# Swapping side chains on a minibinder for a KfrB domain protein

The starting design is a helical minibinder of 74 residues, modelled with its second, third and fourth helices against a KfrB domain-containing protein from Betaproteobacteria.

Target sequence: MNENTFNEVASHTRLSAKQLEAAKLVLVDGKRPGEAAEIVGTIVQQVSRTTKKLLEVESELQAAGKLQSTQHHALEKAWDASYTLAVQQAREKCGEGCLVSVAEPNRQYVGEVVTKSDMHIVQSVGRDQLVIHETAKLERVPSLGAVIDVRYGQDMRRPAHVQEREKVNRRGSISR

Starting binder: MEKFFDKLKEFIENNPDVDDEDLLREYYRLRMLFKEDLEKEGISSEELWDEFYKRYPEYYERLVRYAERRRRRQ

Folding the sequences together gives this model.
Amino acid sequence: MNENTFNEVASHTRLSAKQLEAAKLVLVDGKRPGEAAEIVGTIVQQVSRTTKKLLEVESELQAAGKLQSTQHHALEKAWDASYTLAVQQAREKCGEGCLVSVAEPNRQYVGEVVTKSDMHIVQSVGRDQLVIHETAKLERVPSLGAVIDVRYGQDMRRPAHVQEREKVNRRGSISR
Amino acid sequence: MEKFFDKLKEFIENNPDVDDEDLLREYYRLRMLFKEDLEKEGISSEELWDEFYKRYPEYYERLVRYAERRRRRQ
């Protein structure tokens, strides 16, 4: 538990300053309950009971979606989940021997988009060679299955140039 | 931090119908673009999200629901 989460959870309790100090040594600083009890001048059982209470309140707030730190974590995890999903799906399609690399500055990558997630694409660029791209670093987000040419400059904060072919077999009968 | 939010404001004003995926992508793009400025100011990722919530609480809540929905589908 980080310090901001601890303070937010603590604000929903009626625990004393001494109880919170002991619990903070355990939950934030990673000290053992016995060590925390000794530092604060209380008994281990009191520290254990206080830390359990705070974890219960954290769990209740988390389940209710009321922790701001949990919300920030969910937002940051969206990127990680997108990465993990894209790599997993690419390896399922290409096999265990496929090497997944990140894109590098001053490089050009040509090949088919084999998987796509919310924030990533994975492109096949050679035999058993895959490159994962962050869609935030692309000029445009290509379609799954498109054959693309991706060109990165030296400064990867500038969008990479993306050139693609349109998918031929579009679902439905509408022409556009 | 003000440069970040000046650009975010401009994006939102020009894209009033932006969906959650595109909004989250732009947030990350702008954080990447202003990385050096934010580091020089000592702004953590948590502080930046805190400020986003203060300025755009409805958008923030949309993104949280989107992110939780997508994460649970792994």
């Amino acid at each position: 538990m980080n310090e901001n989460t601890f303070n937010e959870v603590a604000s929903h309790t009626r625990l004393s300053a001494k109880q919170l100090e002991a619990a903070k040594l355990v939950l934030v600083d990673g000290k053992r309950p016995g060590e925390a009890a000794e530092i604060v001048g209380t008994i281990v059982q009191q520290v254990s009971r206080t830390t359990k209470k705070l974890l219960e309140v954290e769990s209740e707030l988390q389940a209710a979606g009321k922790l701001q730190s949990t919300q920030h974590h969910a937002l940051e995890k969206a990127w990680d989940a997108s990465y993990t999903l894209a790599v997993q799906q690419a390896r399922e399609k290409c096999g265990e021997g496929c090497l997944v690399s990140v894109a590098e500055p001053n490089r050009q990558y040509v090949g088919e988009v084999v998987t796509k997630s919310d924030m990533h694409i994975v492109q096949s660029v050679g035999r058993d060679q895959l490159v994962i791209h962050e869609t935030a670093k692309l000029e445009r987000v290509p379609s799954l299955g498109a054959v693309i040419d991706v060109r990165y400059g030296q400064d990867m904060r500038r969008p990479a140039h993306v050139q693609e072919r349109e998918k031929v077999n579009r679902r439905g009968s509408i022409s556009r | 931090m003000e440069k970040f939010f000046d650009k975010l404001k401009e994006f939102i004003e020009n894209n009033p119908d932006v969906d959650d995926e595109d909004l989250l992508r732009e947030y990350y793009r702008l954080r990447m673009l202003f990385k050096e400025d934010l580091e020089k100011e000592g702004i953590s990722s948590e502080e930046l999200w805190d400020e986003f919530y203060k300025r755009y609480p409805e958008y923030y809540e949309r993104l949280v629901r989107y992110a939780e929905r997508r994460r649970r589908r792994q």

The binder's W49, Y60, V64 and A67 gather around L75 on a target helix, while its R31 and R70 form salt bridges with the target's E76 and D118. Binder helix 2 also reaches the target loop around A136. All structures and binding effects here are computed predictions, not measurements.

Each variant is compared with the template, the best design so far.

## R71L

Does R71L damage predicted binding? It doesn't; binding improves. The arginine on binder helix 4 has no stable partner, whereas leucine rests against the target's A74, K77 and A78. Two alanines and the carbon stretch of a lysine make a nonpolar patch, which probably suits leucine better. The swap joins the template.

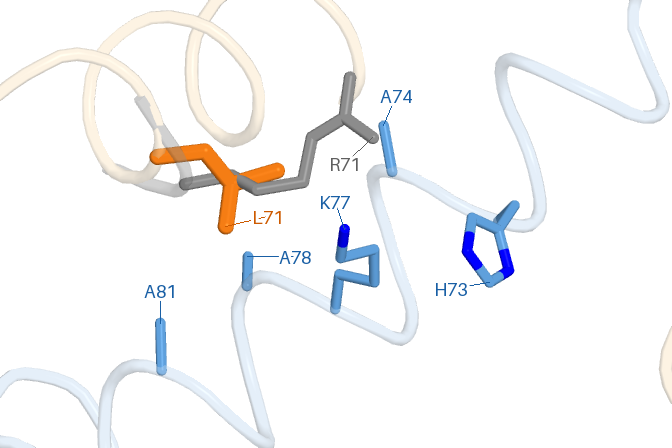
R71L, with the old side chain gray, the new one orange, and target residues including A74, K77 and A78 blue. The close-ups each come from a single predicted structure, whose polar contacts are dashed; the text follows the consensus of the predictions, so the two can differ.

## R31F and L71F

What's the predicted outcome of R31F with L71F? A large reduction in binding. The variant cannot be placed reliably on the target, so its contacts are unknown. Phenylalanine cannot replace R31's salt bridge to target E76, and it may be too bulky for the patch under L71. Either swap could be responsible, and neither is kept.

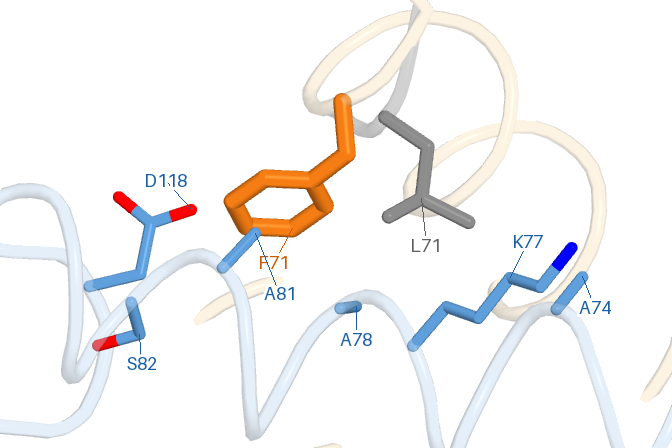
L71F, with target residues including A74, K77, A78 and A81.

## L30Y and E46N

After L30Y and E46N, is the binder expected to attach better? Yes, it is, and both carry forward. Position 30 has no lasting target contact either way, and asparagine at 46 lies against target H72 as glutamate did. Elsewhere, binder R29 gains hydrogen bonds to the backbone of target A136 and L138, and binder A67 picks up contact with target A74. A subtle reseating may explain the gain, but neither swap can claim it alone.

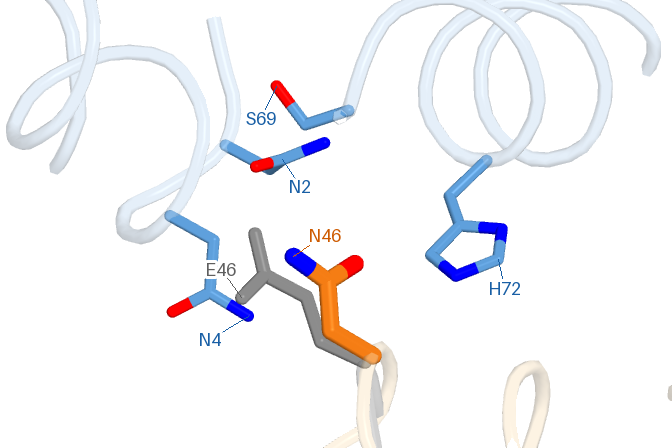
E46N near target S69 and H72, with the old binder laid onto the new pose.

## M32I

What should we expect M32I to do to binding strength, if anything? Probably increase it. Both residues, on binder helix 2, touch the target's A136, K137 and R157, so the contacts don't explain the gain. Branched isoleucine is less flexible than methionine and may give up less freedom on binding. I32 enters the template.

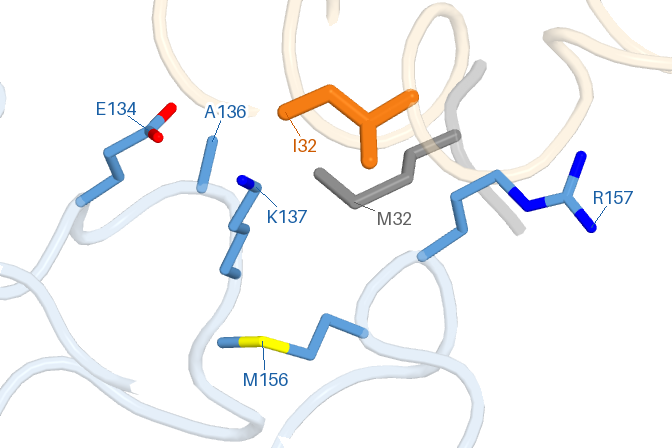
M32I, with target residues including A136, K137 and R157.

## Y53F

Does Y53F strengthen the binder's hold? No, predicted binding stays roughly where it was. Either ring, on binder helix 3, leans on target Q68, suggesting that tyrosine's hydroxyl adds little here. The template keeps Y53.

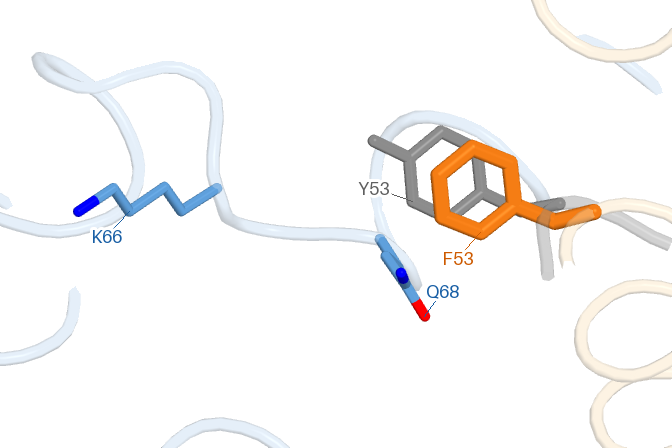
Y53F, with target K66 and Q68.

## A67K and E68G

Do A67K and E68G harm binding? They do; predicted binding suffers badly. In the template, A67 sits against target L75 and E68 only grazes target A74, but the variant has no trustworthy placement to compare. Lysine may be too large for alanine's spot, while glycine may loosen helix 4. Their effects can't be separated here, and both are dropped.

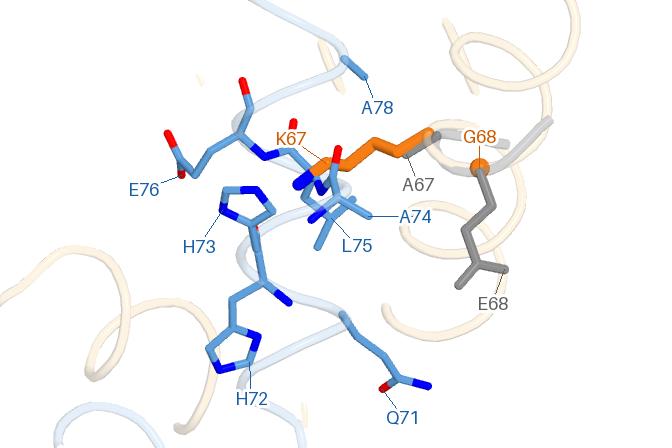
A67K and E68G near target Q71, A74, L75 and A78, with the variant laid onto the earlier design's pose.

## R29A

What does R29A do to modelled binding? It reduces it. Alanine still touches target A136, but the hydrogen bond to the backbone of target L138 disappears. Arginine can reach out and donate to a backbone carbonyl, which a methyl group cannot, and that likely accounts for the loss. R29 stays.

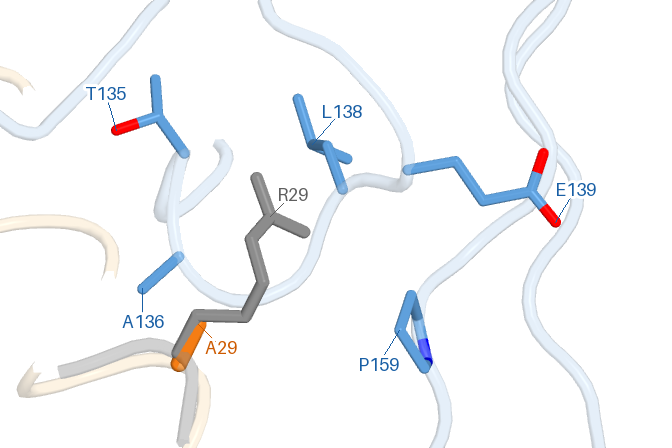
R29A, with target residues including A136, L138 and E139.

## A67R

Does the binder attach better after A67R? No, it is predicted to attach far less well. No dependable bound arrangement emerges, so arginine's contacts can't be read. This time position 67 changes alone, and a long, charged side chain plausibly cannot fit where alanine meets the target's nonpolar L75. The template is unchanged.

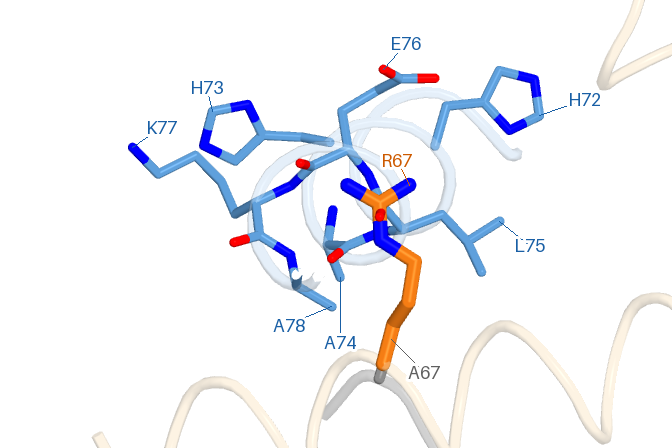
A67R near target A74, L75 and A78, with the variant laid onto the earlier design's pose.

## I32L and L71R

What would I32L and L71R be expected to do to binding? Probably weaken it. Leucine at 32 still meets the target's K137 and R157 but loses A136, and the restored arginine at 71 gives up the target's A74, K77 and A78. The earlier gain from R71L suggests that reversing it contributes, though I32L's share is unknown. Neither swap is adopted.

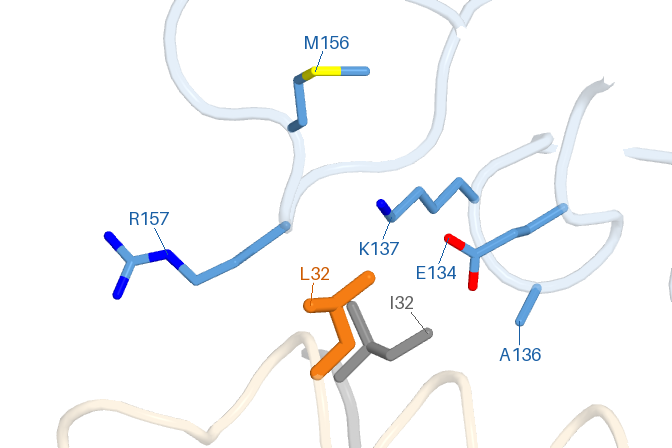
I32L, with target residues including A136, K137 and R157.

## S45K

Does S45K tighten the binder's hold? Yes, it strengthens predicted binding. Serine and lysine alike, on binder helix 3, only brush target E76, so direct contacts offer no clear explanation. A positive charge near that glutamate may attract it without forming a steady salt bridge. K45 becomes part of the template.

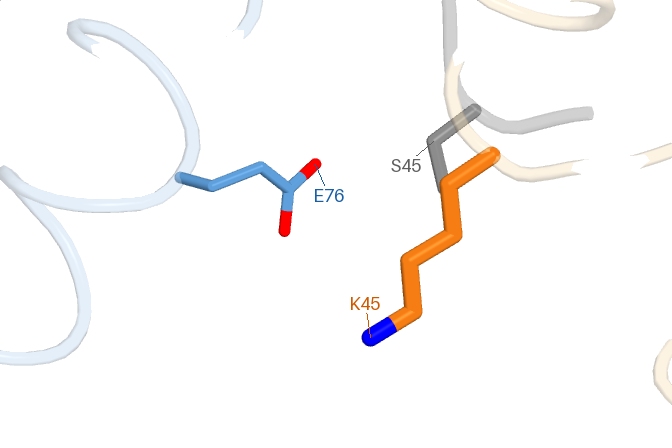
S45K, with target E76.

## A67L

Does A67L damage binding? It does; computed binding falls sharply. Leucine reaches the target's A74 and A78 as well as L75, but its neighbours on helix 4 lose out: binder V64, R70 and L71 no longer nestle against target L75, D118 and A74, respectively. The larger side chain seems to wedge the helix away. Since leucine is uncharged, size is the likeliest problem it shares with lysine and arginine here. A67 remains.

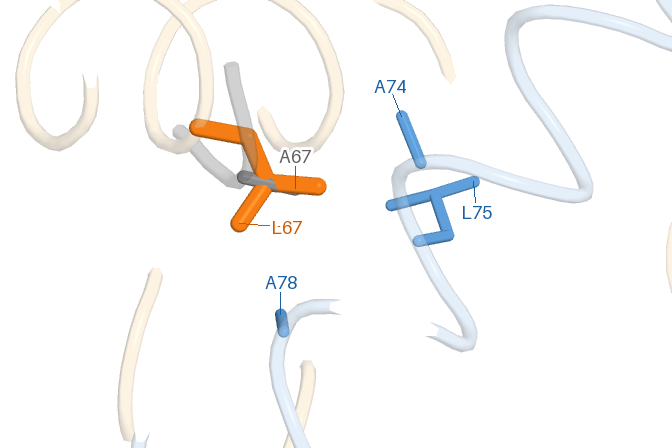
A67L, with target A74, L75 and A78.

## R70K

What's the predicted effect of R70K on binding? No meaningful shift. Lysine preserves both the close contact and the salt bridge with target D118, so a positive charge on a long side chain appears to be enough. The template retains R70.

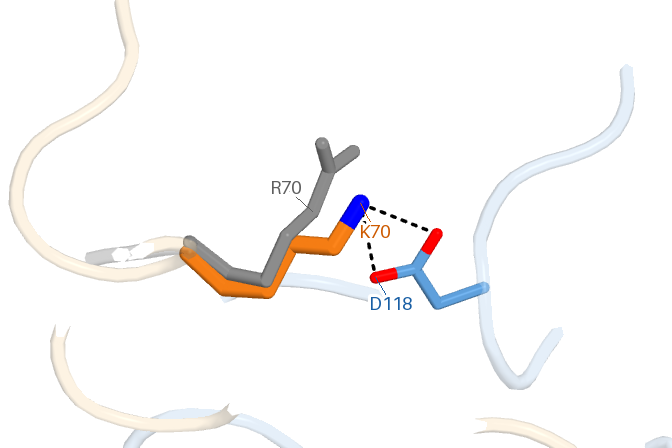
R70K, with target D118.

## Y28F and E61Q

With Y28F and E61Q, does the binder attach better than before? Yes, it is predicted to. Phenylalanine at 28 stays against target W79 but loses tyrosine's hydrogen bond to the backbone of target L75. Glutamine at 61 removes a negative charge and makes glancing contact with target Q71, where glutamate had no regular partner. A fully nonpolar ring may suit W79, or the charge change may help; the pair leaves that open. Both go into the template.

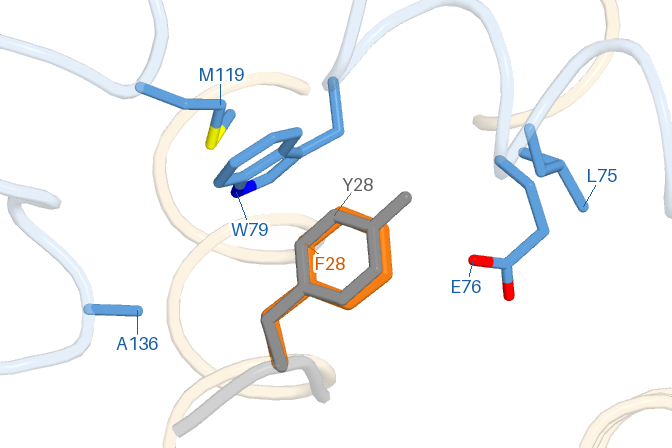
Y28F, with target residues including L75, W79 and M119.

## R31N

What is R31N expected to do to binding strength? Probably lower it. Short, neutral asparagine loses the salt bridge to target E76 and finds no replacement. Binder K45 now pairs with E76, and binder I32 gains contact with target A136, but these apparently fail to make up for the arginine. R31 is kept.

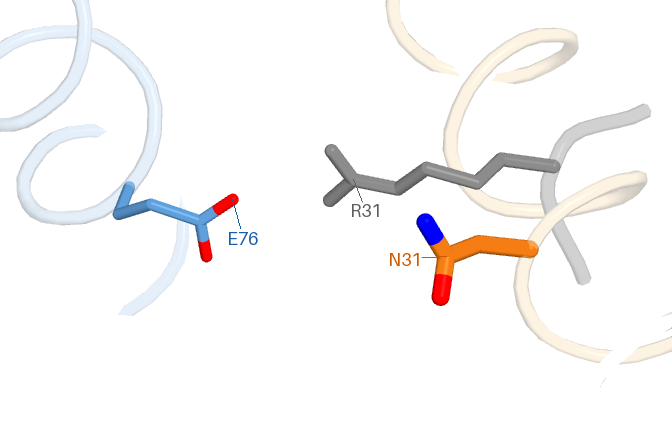
R31N, with target E76.

## I12M and Y66W

Do I12M and Y66W strengthen the binder's hold? No, modelled binding is about the same. Position 12, on helix 1, engages the target in neither form. Tryptophan at 66 trades a hydrogen bond with target D118 for packing against D118 and M119, while binder R25 loses its contact with M119. The gains and losses may cancel, and the template stands.

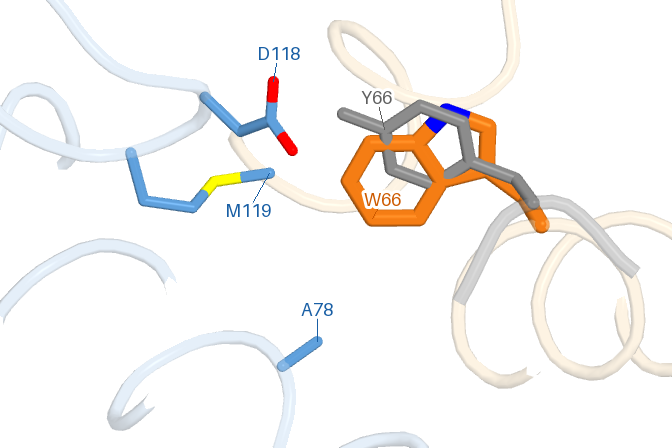
Y66W, with target A78, D118 and M119.

## L33M and D37E

Do L33M and D37E hurt binding? They don't; predicted binding is stable. Leucine at 33 skims the target's R157 and R158, and methionine skims R157 and P159. Neither acidic residue at 37 holds a target contact. These are conservative swaps at the interface's edge, which probably explains why so little changes. Neither carries forward.

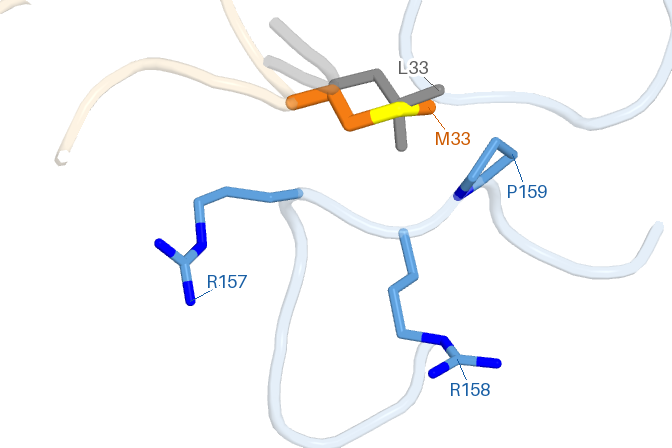
L33M, with target R157, R158 and P159.

## The final design

The best design is the template reached with Y28F and E61Q, which also carries L30Y, M32I, S45K, E46N and R71L. It is predicted to bind far better than the start, and its interface is modelled with confidence.

Final binder: MEKFFDKLKEFIENNPDVDDEDLLREYFRYRILFKEDLEKEGISKNELWDEFYKRYPEYYQRLVRYAERRLRRQ

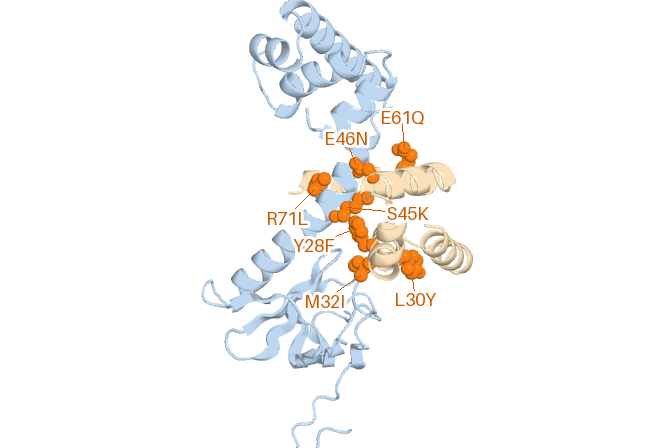
The final complex, with the target pale blue, the binder pale orange, and side chains that differ from the start as orange spheres.

## What this target wants

The predictions favor a largely nonpolar face against the target helix: alanine at binder position 67 beside target L75, leucine at 71 on the A74, K77 and A78 patch, and an aromatic ring at 28 against W79. Binder W49, Y60 and V64 also surround target L75, though no variant tests them.

Around that face, they favor arginine at binder position 31 for target E76, with lysine nearby at 45, and either arginine or lysine at 70 for target D118. At the target loop around A136, they favor isoleucine at binder position 32 and arginine at 29 to reach the backbone.

Above all, the predictions argue against enlarging binder A67, where even a side chain that touches more of the target can cost its neighbours their contacts. They also discourage trading R29 or R31 for short, neutral residues.